The target is the large ribosomal subunit protein bL17, from a bacterium of the Terrabacteria group. Its site consists of a loop with neighboring stretches of helix and strand, and the binder is an antibody Fv.

Target sequence: MAYRKLGVDNKHRKSMLSNLTREILMKEEIKTTEARAKEARKFVDKMITYGKRGDLTSRRKALAFLRNDKEVVNKIFNDLAKRYETRNGGYTRIVKLQERIGDNTLIVSISLV

Starting binder: VH: EVQLVESGGGLVQPGGSLRLSCAASGLTISNDHMRWVRQAPGKGLEWVSLISKWGRTYYADSVKGRFIISRHNSKNILYLQMNSLRAEDTAVYFCARELKPTNALVWGQGTAVTVSA VL: DIQLTQSPSFLSASVGDRVTITCRASQGIYNELAWYQQKPGRAPKLLIYAASKLESGVPSRFSGSGSGTVFTLTISSLQPEDFATYYCQQTKSPNATFGQGTKLEIK

Predicted structure:
């Protein structure tokens, strides 16, 4: 049977996803596992959608998730929102690179389109 | 069913002003990204301006600071205010709606603007 | 800005011919390209969107292909009504850009 250990793992996972999302938005291309890339993609899309809405509520939500990193939030609202103004979602591309030997974990590149 | 009908074109002197209108039917313009695109006589297509469904506006460098895109949502009309007109602004001006999700364009018939001394 | 270059700029062909027009983008745009037909004195008409998808009501002799930076429009059997100017347009960025056009004349 599965055991409950999710409380600490969830906080750590959210922090990792926040950091990974920040890196994707700032660097615009990174390498990571396929599982992490697919999870981070959801938050990247959400952050860019907040920037496109442009309202104060969306800005506050972006700041909260990105732990008040004003640099990345400003990039979202001033650059990425304009860059993707007419795009209808799907702001990232995931490209398979290689499988890790032993466990076949797929390493991918995730980038902004 | 969807129709975009431009009006307000005409002959104007350099330095003058003109306001183009695009009346829309069969769609609600505030739900779509809307554009102006122009075509000088015998030349290709050149985008001019965009107003996004979110209200953000964009301009080609050649018209920035002189042209203002706007819309009147309840009248369902898109506008292009053209100020400080120059001879090189002479063109047919098309109103266009961006299709979702592809962002390809559906065009009105165009209205002609001639800027000549 | 993303630049689009069409080739050829001018094309003369006979009814029944297969015709190909190329559009090259200055940077990758994946499949975010549309093709338009414009007859003299008229507004452009959408033919192809998403590089390869045929717009409703457009004859099946029109097709599009390509991805990344190189795209083609093909007319498999040219008809008299296909005399027009053809434009590509990138749909990736809000700063929409068009190719310079390809004028197709029928002989």
């Amino acid at each position: 049977m599965a055991y409950r250990k999710l409380g600490v793992d969830n906080k750590h996972r959210k922090s990792m996803l926040s950091n990974l999302t920040r890196e994707i938005l700032m660097k615009e291309e990174i390498k990571t596992t396929e599982a992490r890339a697919k999870e981070a993609r959801k938050f990247v899309d959400k952050m860019i959608t907040y920037g496109k809405r442009g309202d104060l509520t969306s800005r506050r939500k972006a700041l909260a998730f990105l732990r008040n990193d004003k640099e990345v939030v400003n990039k979202i609202f001033n650059d990425l929102a304009k860059r993707y103004e007419t795009r209808n979602g799907g702001y990232t591309r995931i490209v398979k690179l290689q499988e890790r030997i032993g466990d076949n974990t797929l390493i991918v590149s995730i980038s902004l389109v | 069913e969807v129709q975009l009908v431009e009006s307000g074109g005409g002959l104007v002197q350099p330095g003058g002003s003109l306001r183009l209108s695009c009346a829309a039917s069969g769609l609600t313009i505030s739900n779509d990204h809307m554009r102006w695109v122009r075509q000088a006589p015998g030349k290709g297509l050149e985008w001019v301006s965009l107003i996004s469904k979110w209200g953000r506006t964009y301009y080609a460098d050649s018209v920035k600071g002189r042209f203002i895109i706007s819309r009147h949502n309840s009248k369902n009309i898109l506008y292009l205010q053209m100020n400080s007109l120059r001879a090189e602004d002479t063109a047919v001006y098309f109103c266009a709606r961006e299709l979702k999700p592809t962002n390809a364009l559906v065009w009105g018939q165009g209205t002609a603007v001639t800027v000549s001394a | 800005d993303i630049q689009l270059t069409q080739s050829p700029s001018f094309l003369s062909a006979s009814v029944g011919d297969r015709v190909t027009i190329t559009c090259r983008a200055s940077q990758g745009i994946y499949n975010e390209l549309a093709w338009y037909q414009q007859k003299p004195g008229r507004a452009p008409k959408l033919l192809i969107y998403a590089a390869s998808k045929l717009e409703s009501g457009v004859p099946s002799r029109f097709s599009g292909s390509g991805s990344g930076t190189v795209f083609t429009l093909t007319i498999s059997s040219l008809q008299p009504e296909d005399f027009a100017t053809y434009y590509c347009q990138q749909t990736k960025s809000p700063n929409a850009t068009f190719g310079q056009g390809t004028k197709l004349e029928i002989k």

Binder residues carry H: for the heavy chain or L: for the light chain, and target residues have no prefix. Numbering is sequential along each chain rather than by an antibody scheme. At the start, the binder covers the target loop from Glu85 to Asn88, the helical residues Lys52, Arg53 and Lys82, and Arg93 on a strand.

All structures and binding effects here are computed, not measured. Each trial is made from, and compared with, the best design so far, called the parent sequence.

## Trial 1: H:Arg35

H:Arg35, in CDR-H1, only grazes Thr86. What does phenylalanine in its place do?

Computed binding goes down sharply, and the complex can no longer be modelled reliably. So light a contact does not explain the loss; the arginine may instead support the surrounding binder loops.

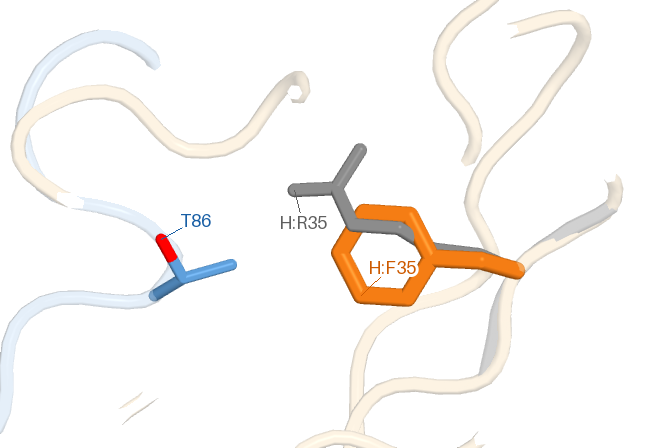
Phenylalanine (orange) in place of H:Arg35 (gray), overlaid on the parent's pose, with target Thr86 (blue). Here and below, any dashes link polar atoms that lie close in one sampled model; the text follows the consensus of the predictions, so the two can differ.

## Trial 2: H:Tyr58

In CDR-H2, H:Tyr58 lies against Lys82 and Glu85 and hydrogen-bonds to the latter. How does serine fare here?

The change is computed to be very unfavorable, leaving the binder's placement uncertain. Serine keeps a hydroxyl, but probably cannot reach Glu85 or replace the ring's packing.

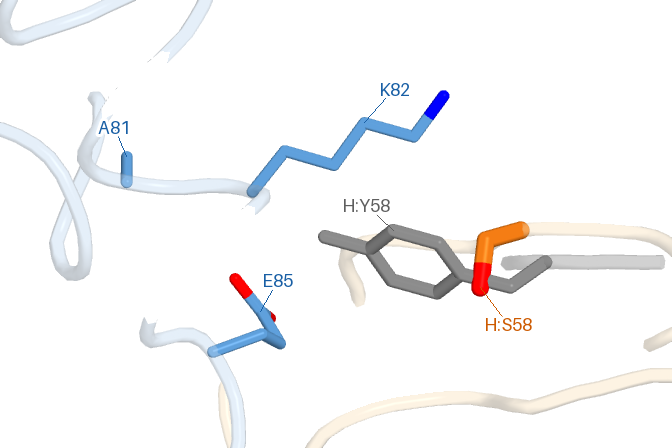
Serine in place of H:Tyr58, with target Ala81, Lys82 and Glu85.

## Trial 3: H:Trp54 and L:Pro94

H:Trp54 in CDR-H2 rests on Lys52 and Arg53, and L:Pro94 in CDR-L3 on Glu85. What comes of tyrosine in place of H:Trp54 with histidine in place of L:Pro94?

Computed binding goes up, and both changes enter the parent sequence. The tyrosine keeps the tryptophan's partners, while the histidine touches Thr86 as well as Glu85. Fuller coverage of the loop may help, though neither change can be credited alone.

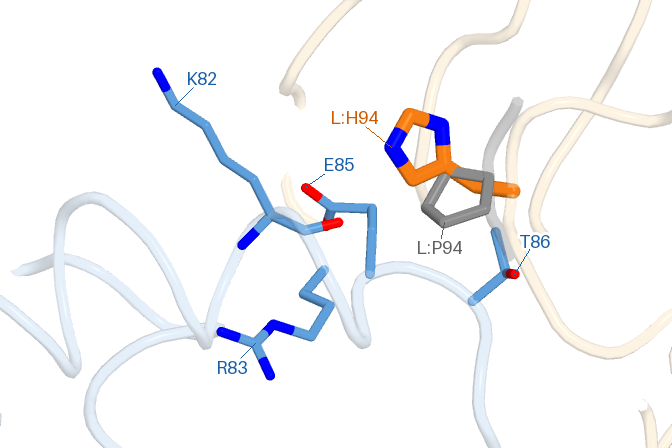
Histidine in place of L:Pro94, with target Lys82, Arg83, Glu85 and Thr86.

## Trial 4: H:Tyr54 and L:Tyr30

H:Tyr54 meets Lys52 and Arg53, while L:Tyr30 in CDR-L1 lies against Arg93 and Val113. What about leucine in place of the first and phenylalanine in place of the second?

Together they send computed binding far down, and no dependable structure emerges. The missing ring at H:54, the missing hydroxyl at L:30, or both could be responsible.

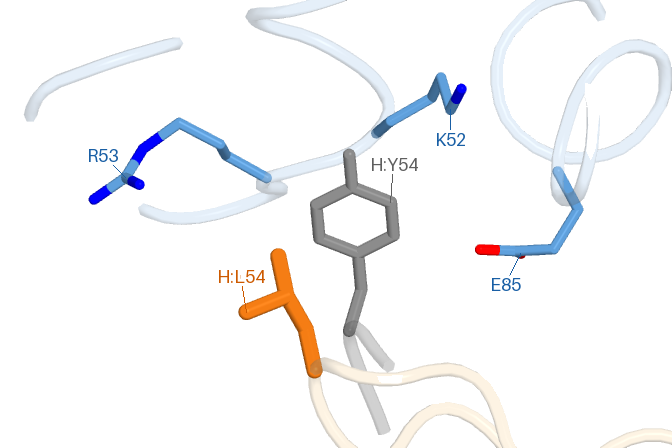
Leucine in place of H:Tyr54, overlaid on the parent's pose, with target Lys52, Arg53 and Glu85.

## Trial 5: L:Lys92

L:Lys92, in CDR-L3, has no lasting contact with the target. Does phenylalanine in its place matter?

It is computed to be favorable and is carried forward. The ring settles against Val113, the target's last residue. The gain plausibly comes from this hydrophobic contact, and perhaps from removing a positive charge near a basic surface.

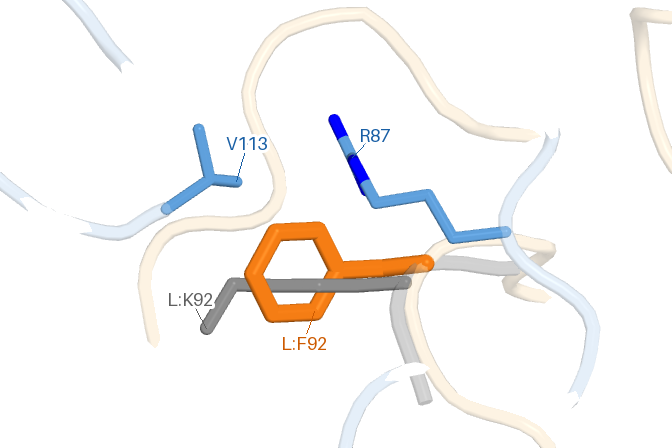
Phenylalanine in place of L:Lys92, with target Arg87 and Val113.

## Trial 6: H:Glu98

What happens with histidine in place of H:Glu98, a CDR-H3 residue that sits against Thr86?

Computed binding goes up, so the histidine joins the parent sequence. It too sits against Thr86. Nearby, H:Asn103 gains packing with Thr86 but loses its hydrogen bond to Asn88, and H:Leu50 loses touch with Thr86. This mixed exchange does not clearly explain the gain.

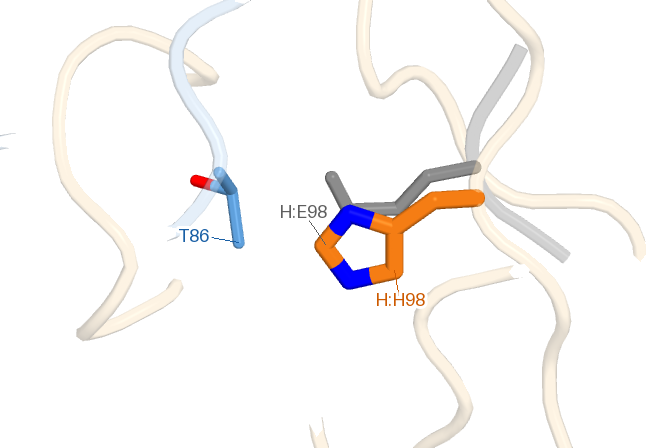
Histidine in place of H:Glu98, with target Thr86.

## Trial 7: L:Glu32

L:Glu32, in CDR-L1, forms a salt bridge with Arg87. How does tyrosine compare?

The change is computed to be unfavorable, and the glutamate stays. Tyrosine lies against Arg87 and hydrogen-bonds to it, but these neutral contacts apparently do not make up for the charge pair.

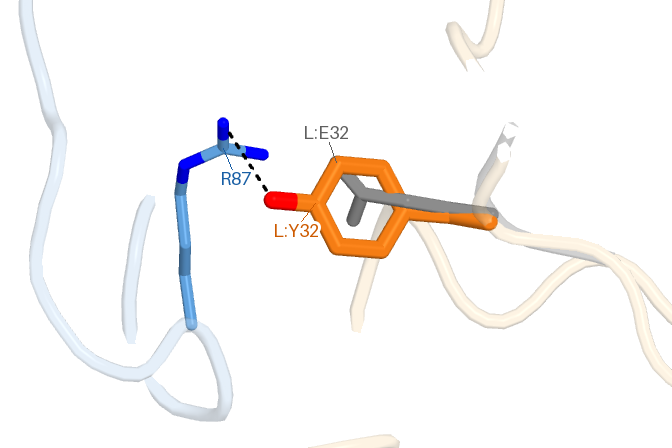
Tyrosine in place of L:Glu32, with target Arg87.

## Trial 8: H:Tyr54 and L:His94

H:Tyr54 rests on Lys52 and Arg53. L:His94 touches Glu85 and Thr86 and now hydrogen-bonds to the Lys82 backbone. What follows from arginine in place of H:Tyr54 and aspartate in place of L:His94?

Computed binding goes down steeply. The arginine touches Lys52 and bonds to its backbone, but leaves Arg53. The aspartate keeps only Thr86, adding a hydrogen bond to it. Elsewhere, H:Leu50 and H:Asn103 gain contacts with Thr86, and H:Arg56 loses its packing against Lys52. Each change brings a charge toward like charge on the target, so either could be costly.

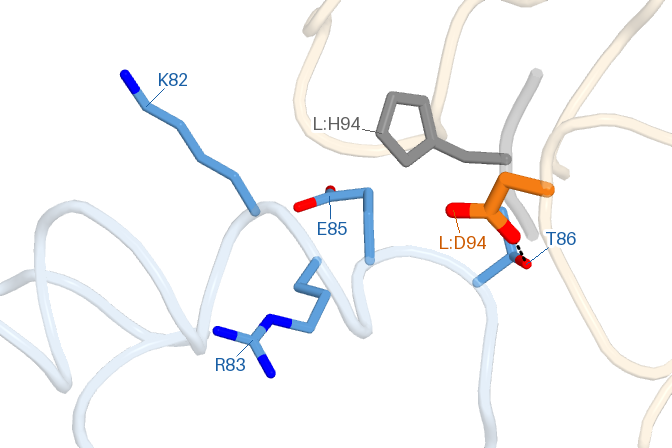
Aspartate in place of L:His94, with target Lys82, Arg83, Glu85 and Thr86.

## Trial 9: H:Arg56 and L:Ser93

H:Arg56 in CDR-H2 lies across Lys52 and Glu85, hydrogen-bonding to the former's backbone and forming a salt bridge with the latter. L:Ser93 in CDR-L3 just brushes Thr86. What if asparagine takes the place of the arginine, and proline that of the serine?

The pair is computed to be strongly unfavorable. Asparagine touches and hydrogen-bonds to Glu85, but the salt bridge and Lys52 contacts are gone. Proline only skims Arg83 and Thr86, and packing shifts elsewhere along the target loop. Losing the arginine is a likely cause, although proline may also distort CDR-L3.

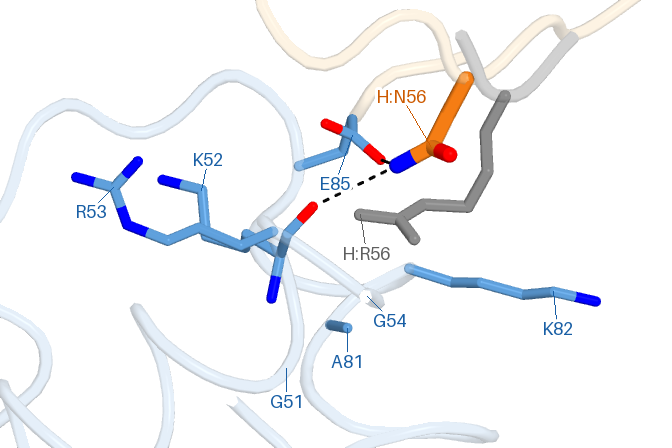
Asparagine in place of H:Arg56, with target residues including Lys52 and Glu85.

## Trial 10: H:Lys100

H:Lys100, in CDR-H3, has no consistent target partner. What does aspartate in its place bring?

Computed binding is about the same, and the parent sequence keeps lysine. The aspartate hydrogen-bonds to Asn88, which may merely replace bonds to water.

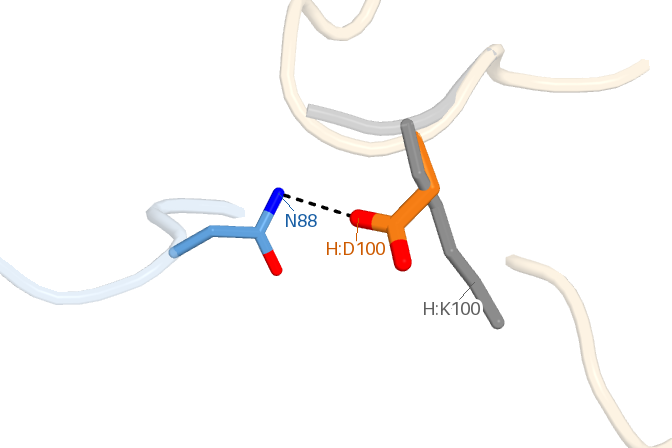
Aspartate in place of H:Lys100, with target Asn88.

## Trial 11: L:Ser93

What is the effect of isoleucine in place of L:Ser93, which lightly brushes Thr86?

Computed binding hardly moves, so serine remains. Isoleucine finds no stable contact, suggesting that this side chain contributes little to the interface.

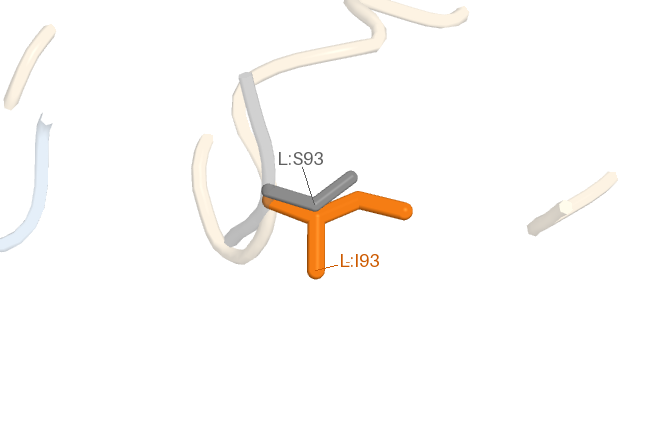
Isoleucine in place of L:Ser93, with no target residue near enough to draw.

## Trial 12: L:Ala96

L:Ala96, in CDR-L3, makes no regular contact with the target. How does the bulkier isoleucine do in its place?

The change is computed to be roughly neutral and is not kept. Isoleucine does not engage the target either. H:Leu50 gains contact with Thr86 while H:Pro101 loses its packing against Asn88, shifts that may offset each other.

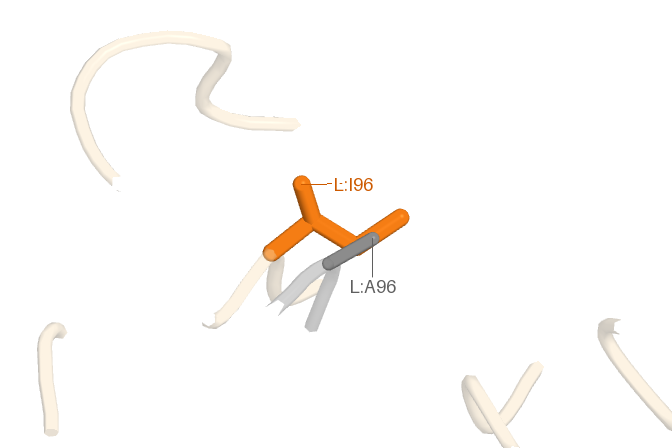
Isoleucine in place of L:Ala96, with no target residue in drawing range.

## Trial 13: H:Pro101

H:Pro101, in CDR-H3, rests on Asn88 and hydrogen-bonds to it through its own backbone. What does glutamate do here?

Computed binding stays about level, and proline is retained. Glutamate makes only glancing contact with Asn88, so the proline's interactions there seem dispensable.

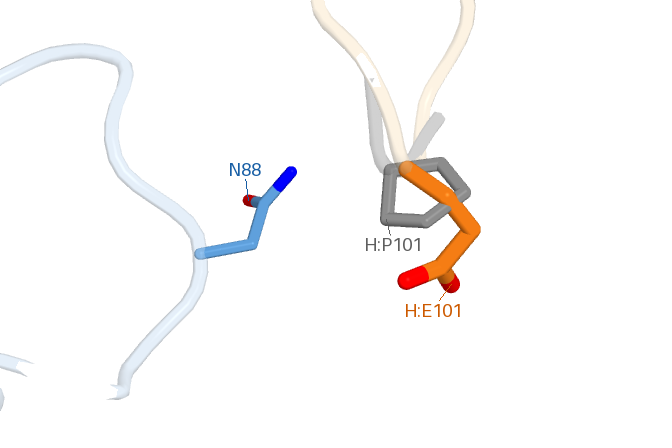
Glutamate in place of H:Pro101, with target Asn88.

## Trial 14: H:Tyr54

What happens when arginine in place of H:Tyr54, the ring against Lys52 and Arg53, is the only change?

Computed binding goes far down. The arginine lies against Arg53, bringing like charges together, so repulsion is a likely cause. H:Arg56 gains a bond to the Gly51 backbone, but H:Pro101 and L:Phe92 lose their packing against Asn88 and Val113, respectively. This change could account for trial 8 by itself, leaving the aspartate's effect there unknown.

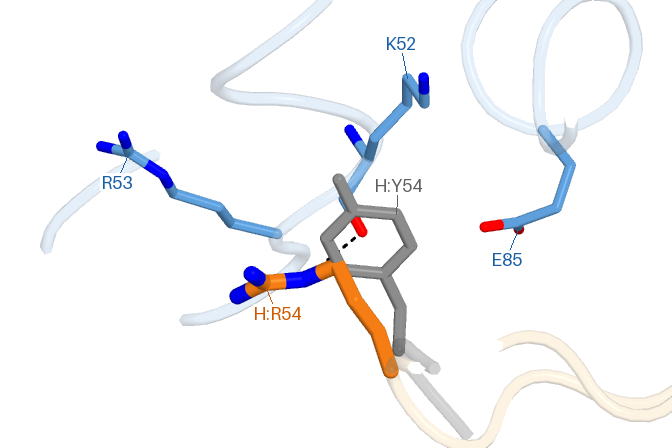
Arginine in place of H:Tyr54, with target Lys52, Arg53 and Glu85.

## Trial 15: H:Arg56

H:Arg56 links the Lys52 backbone to the charge of Glu85. How does tyrosine fare in its place?

It is computed to be highly unfavorable, with no trustworthy placement on the target. Like asparagine, tyrosine lacks the long, positively charged side chain that appears necessary to hold both partners.

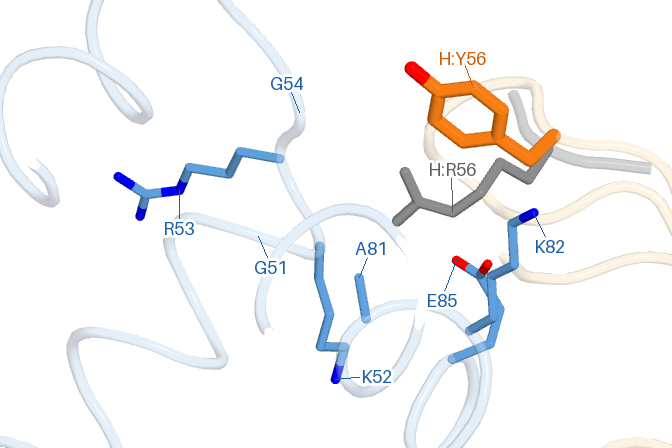
Tyrosine in place of H:Arg56, overlaid on the parent's pose, with target residues including Lys52 and Glu85.

## Trial 16: H:Tyr54

Phenylalanine in place of H:Tyr54 removes the hydroxyl from the ring beside Lys52 and Arg53. What results?

Computed binding is essentially unchanged, and tyrosine stays. Phenylalanine still rests on Lys52, though no longer on Arg53. The ring seems to matter more than its hydroxyl.

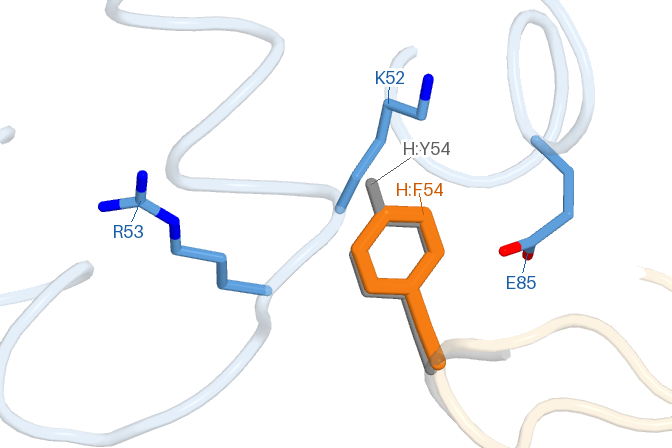
Phenylalanine in place of H:Tyr54, with target Lys52, Arg53 and Glu85.

## Trial 17: H:His33

H:His33, in CDR-H1, sits against Thr86. What about leucine in its place?

Computed binding goes down heavily, and the structure is too uncertain to show new contacts. Histidine's flat shape or polarity may suit this spot in a way that branched, nonpolar leucine cannot.

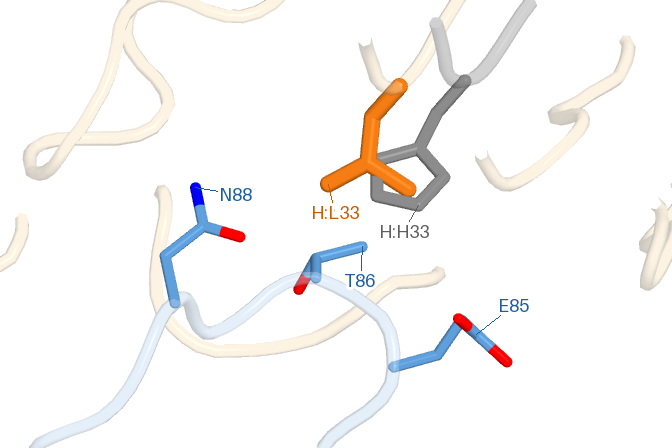
Leucine in place of H:His33, with target Glu85, Thr86 and Asn88.

## Trial 18: L:Phe92

L:Phe92 lies against Val113. How does tryptophan in its place compare?

The change is computed to be unfavorable, even though tryptophan keeps Val113 and also reaches Arg87. The contacts do not explain the loss; the larger ring may fit less comfortably.

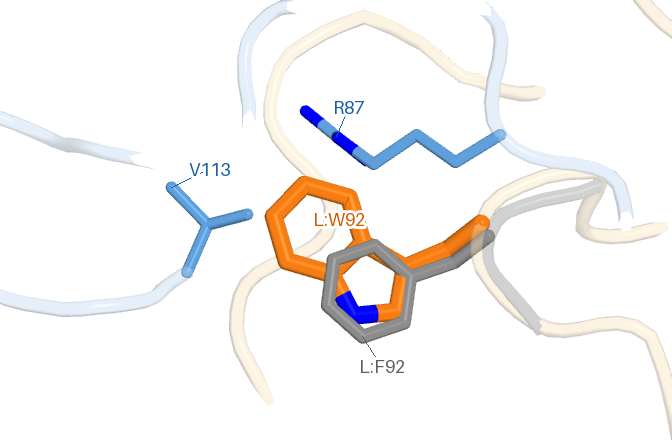
Tryptophan in place of L:Phe92, with target Arg87 and Val113.

## The resulting design

The best design is the parent sequence formed in trial 6, with computed binding far above that of the start. It carries tyrosine in place of H:Trp54, histidine in place of H:Glu98, phenylalanine in place of L:Lys92 and histidine in place of L:Pro94.

Final binder: VH: EVQLVESGGGLVQPGGSLRLSCAASGLTISNDHMRWVRQAPGKGLEWVSLISKYGRTYYADSVKGRFIISRHNSKNILYLQMNSLRAEDTAVYFCARHLKPTNALVWGQGTAVTVSA VL: DIQLTQSPSFLSASVGDRVTITCRASQGIYNELAWYQQKPGRAPKLLIYAASKLESGVPSRFSGSGSGTVFTLTISSLQPEDFATYYCQQTFSHNATFGQGTKLEIK

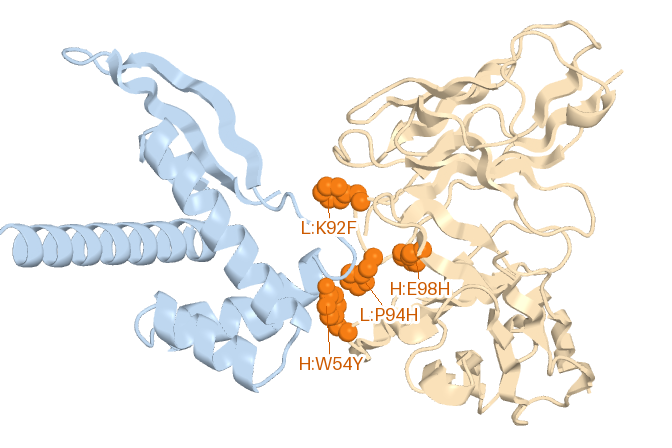
The whole final complex, with the target pale blue, the binder pale orange and the changed side chains as orange spheres.

## What does this target want from a binder?

The predictions favor a polar grip on Glu85 and close packing around Thr86. Glu85 takes a salt bridge from H:Arg56, which also holds the Lys52 backbone, and hydrogen bonds from H:Tyr58 and the untested H:Ser52. Around Thr86, histidine is preferred to leucine at H:33 and to glutamate at H:98. H:Asn103 and L:His94 complete this patch, though the first is never varied and the second is changed only alongside H:54.

At the edges, the predictions favor an aromatic ring at H:54, with tyrosine and phenylalanine about equal, an acid at L:32 to pair with Arg87, and phenylalanine at L:92 against Val113. L:Tyr30 covers Arg93 and Val113, but its own contribution is not isolated.

They argue against a positive charge at H:54 beside Arg53, giving up H:Arg56 or H:Tyr58, enlarging L:92 to tryptophan, and putting phenylalanine in place of H:Arg35, despite that residue's slight contact. The single changes tried at H:100, H:101, L:93 and L:96 make little computed difference, and an added hydrogen bond or contact does not by itself ensure better predicted binding.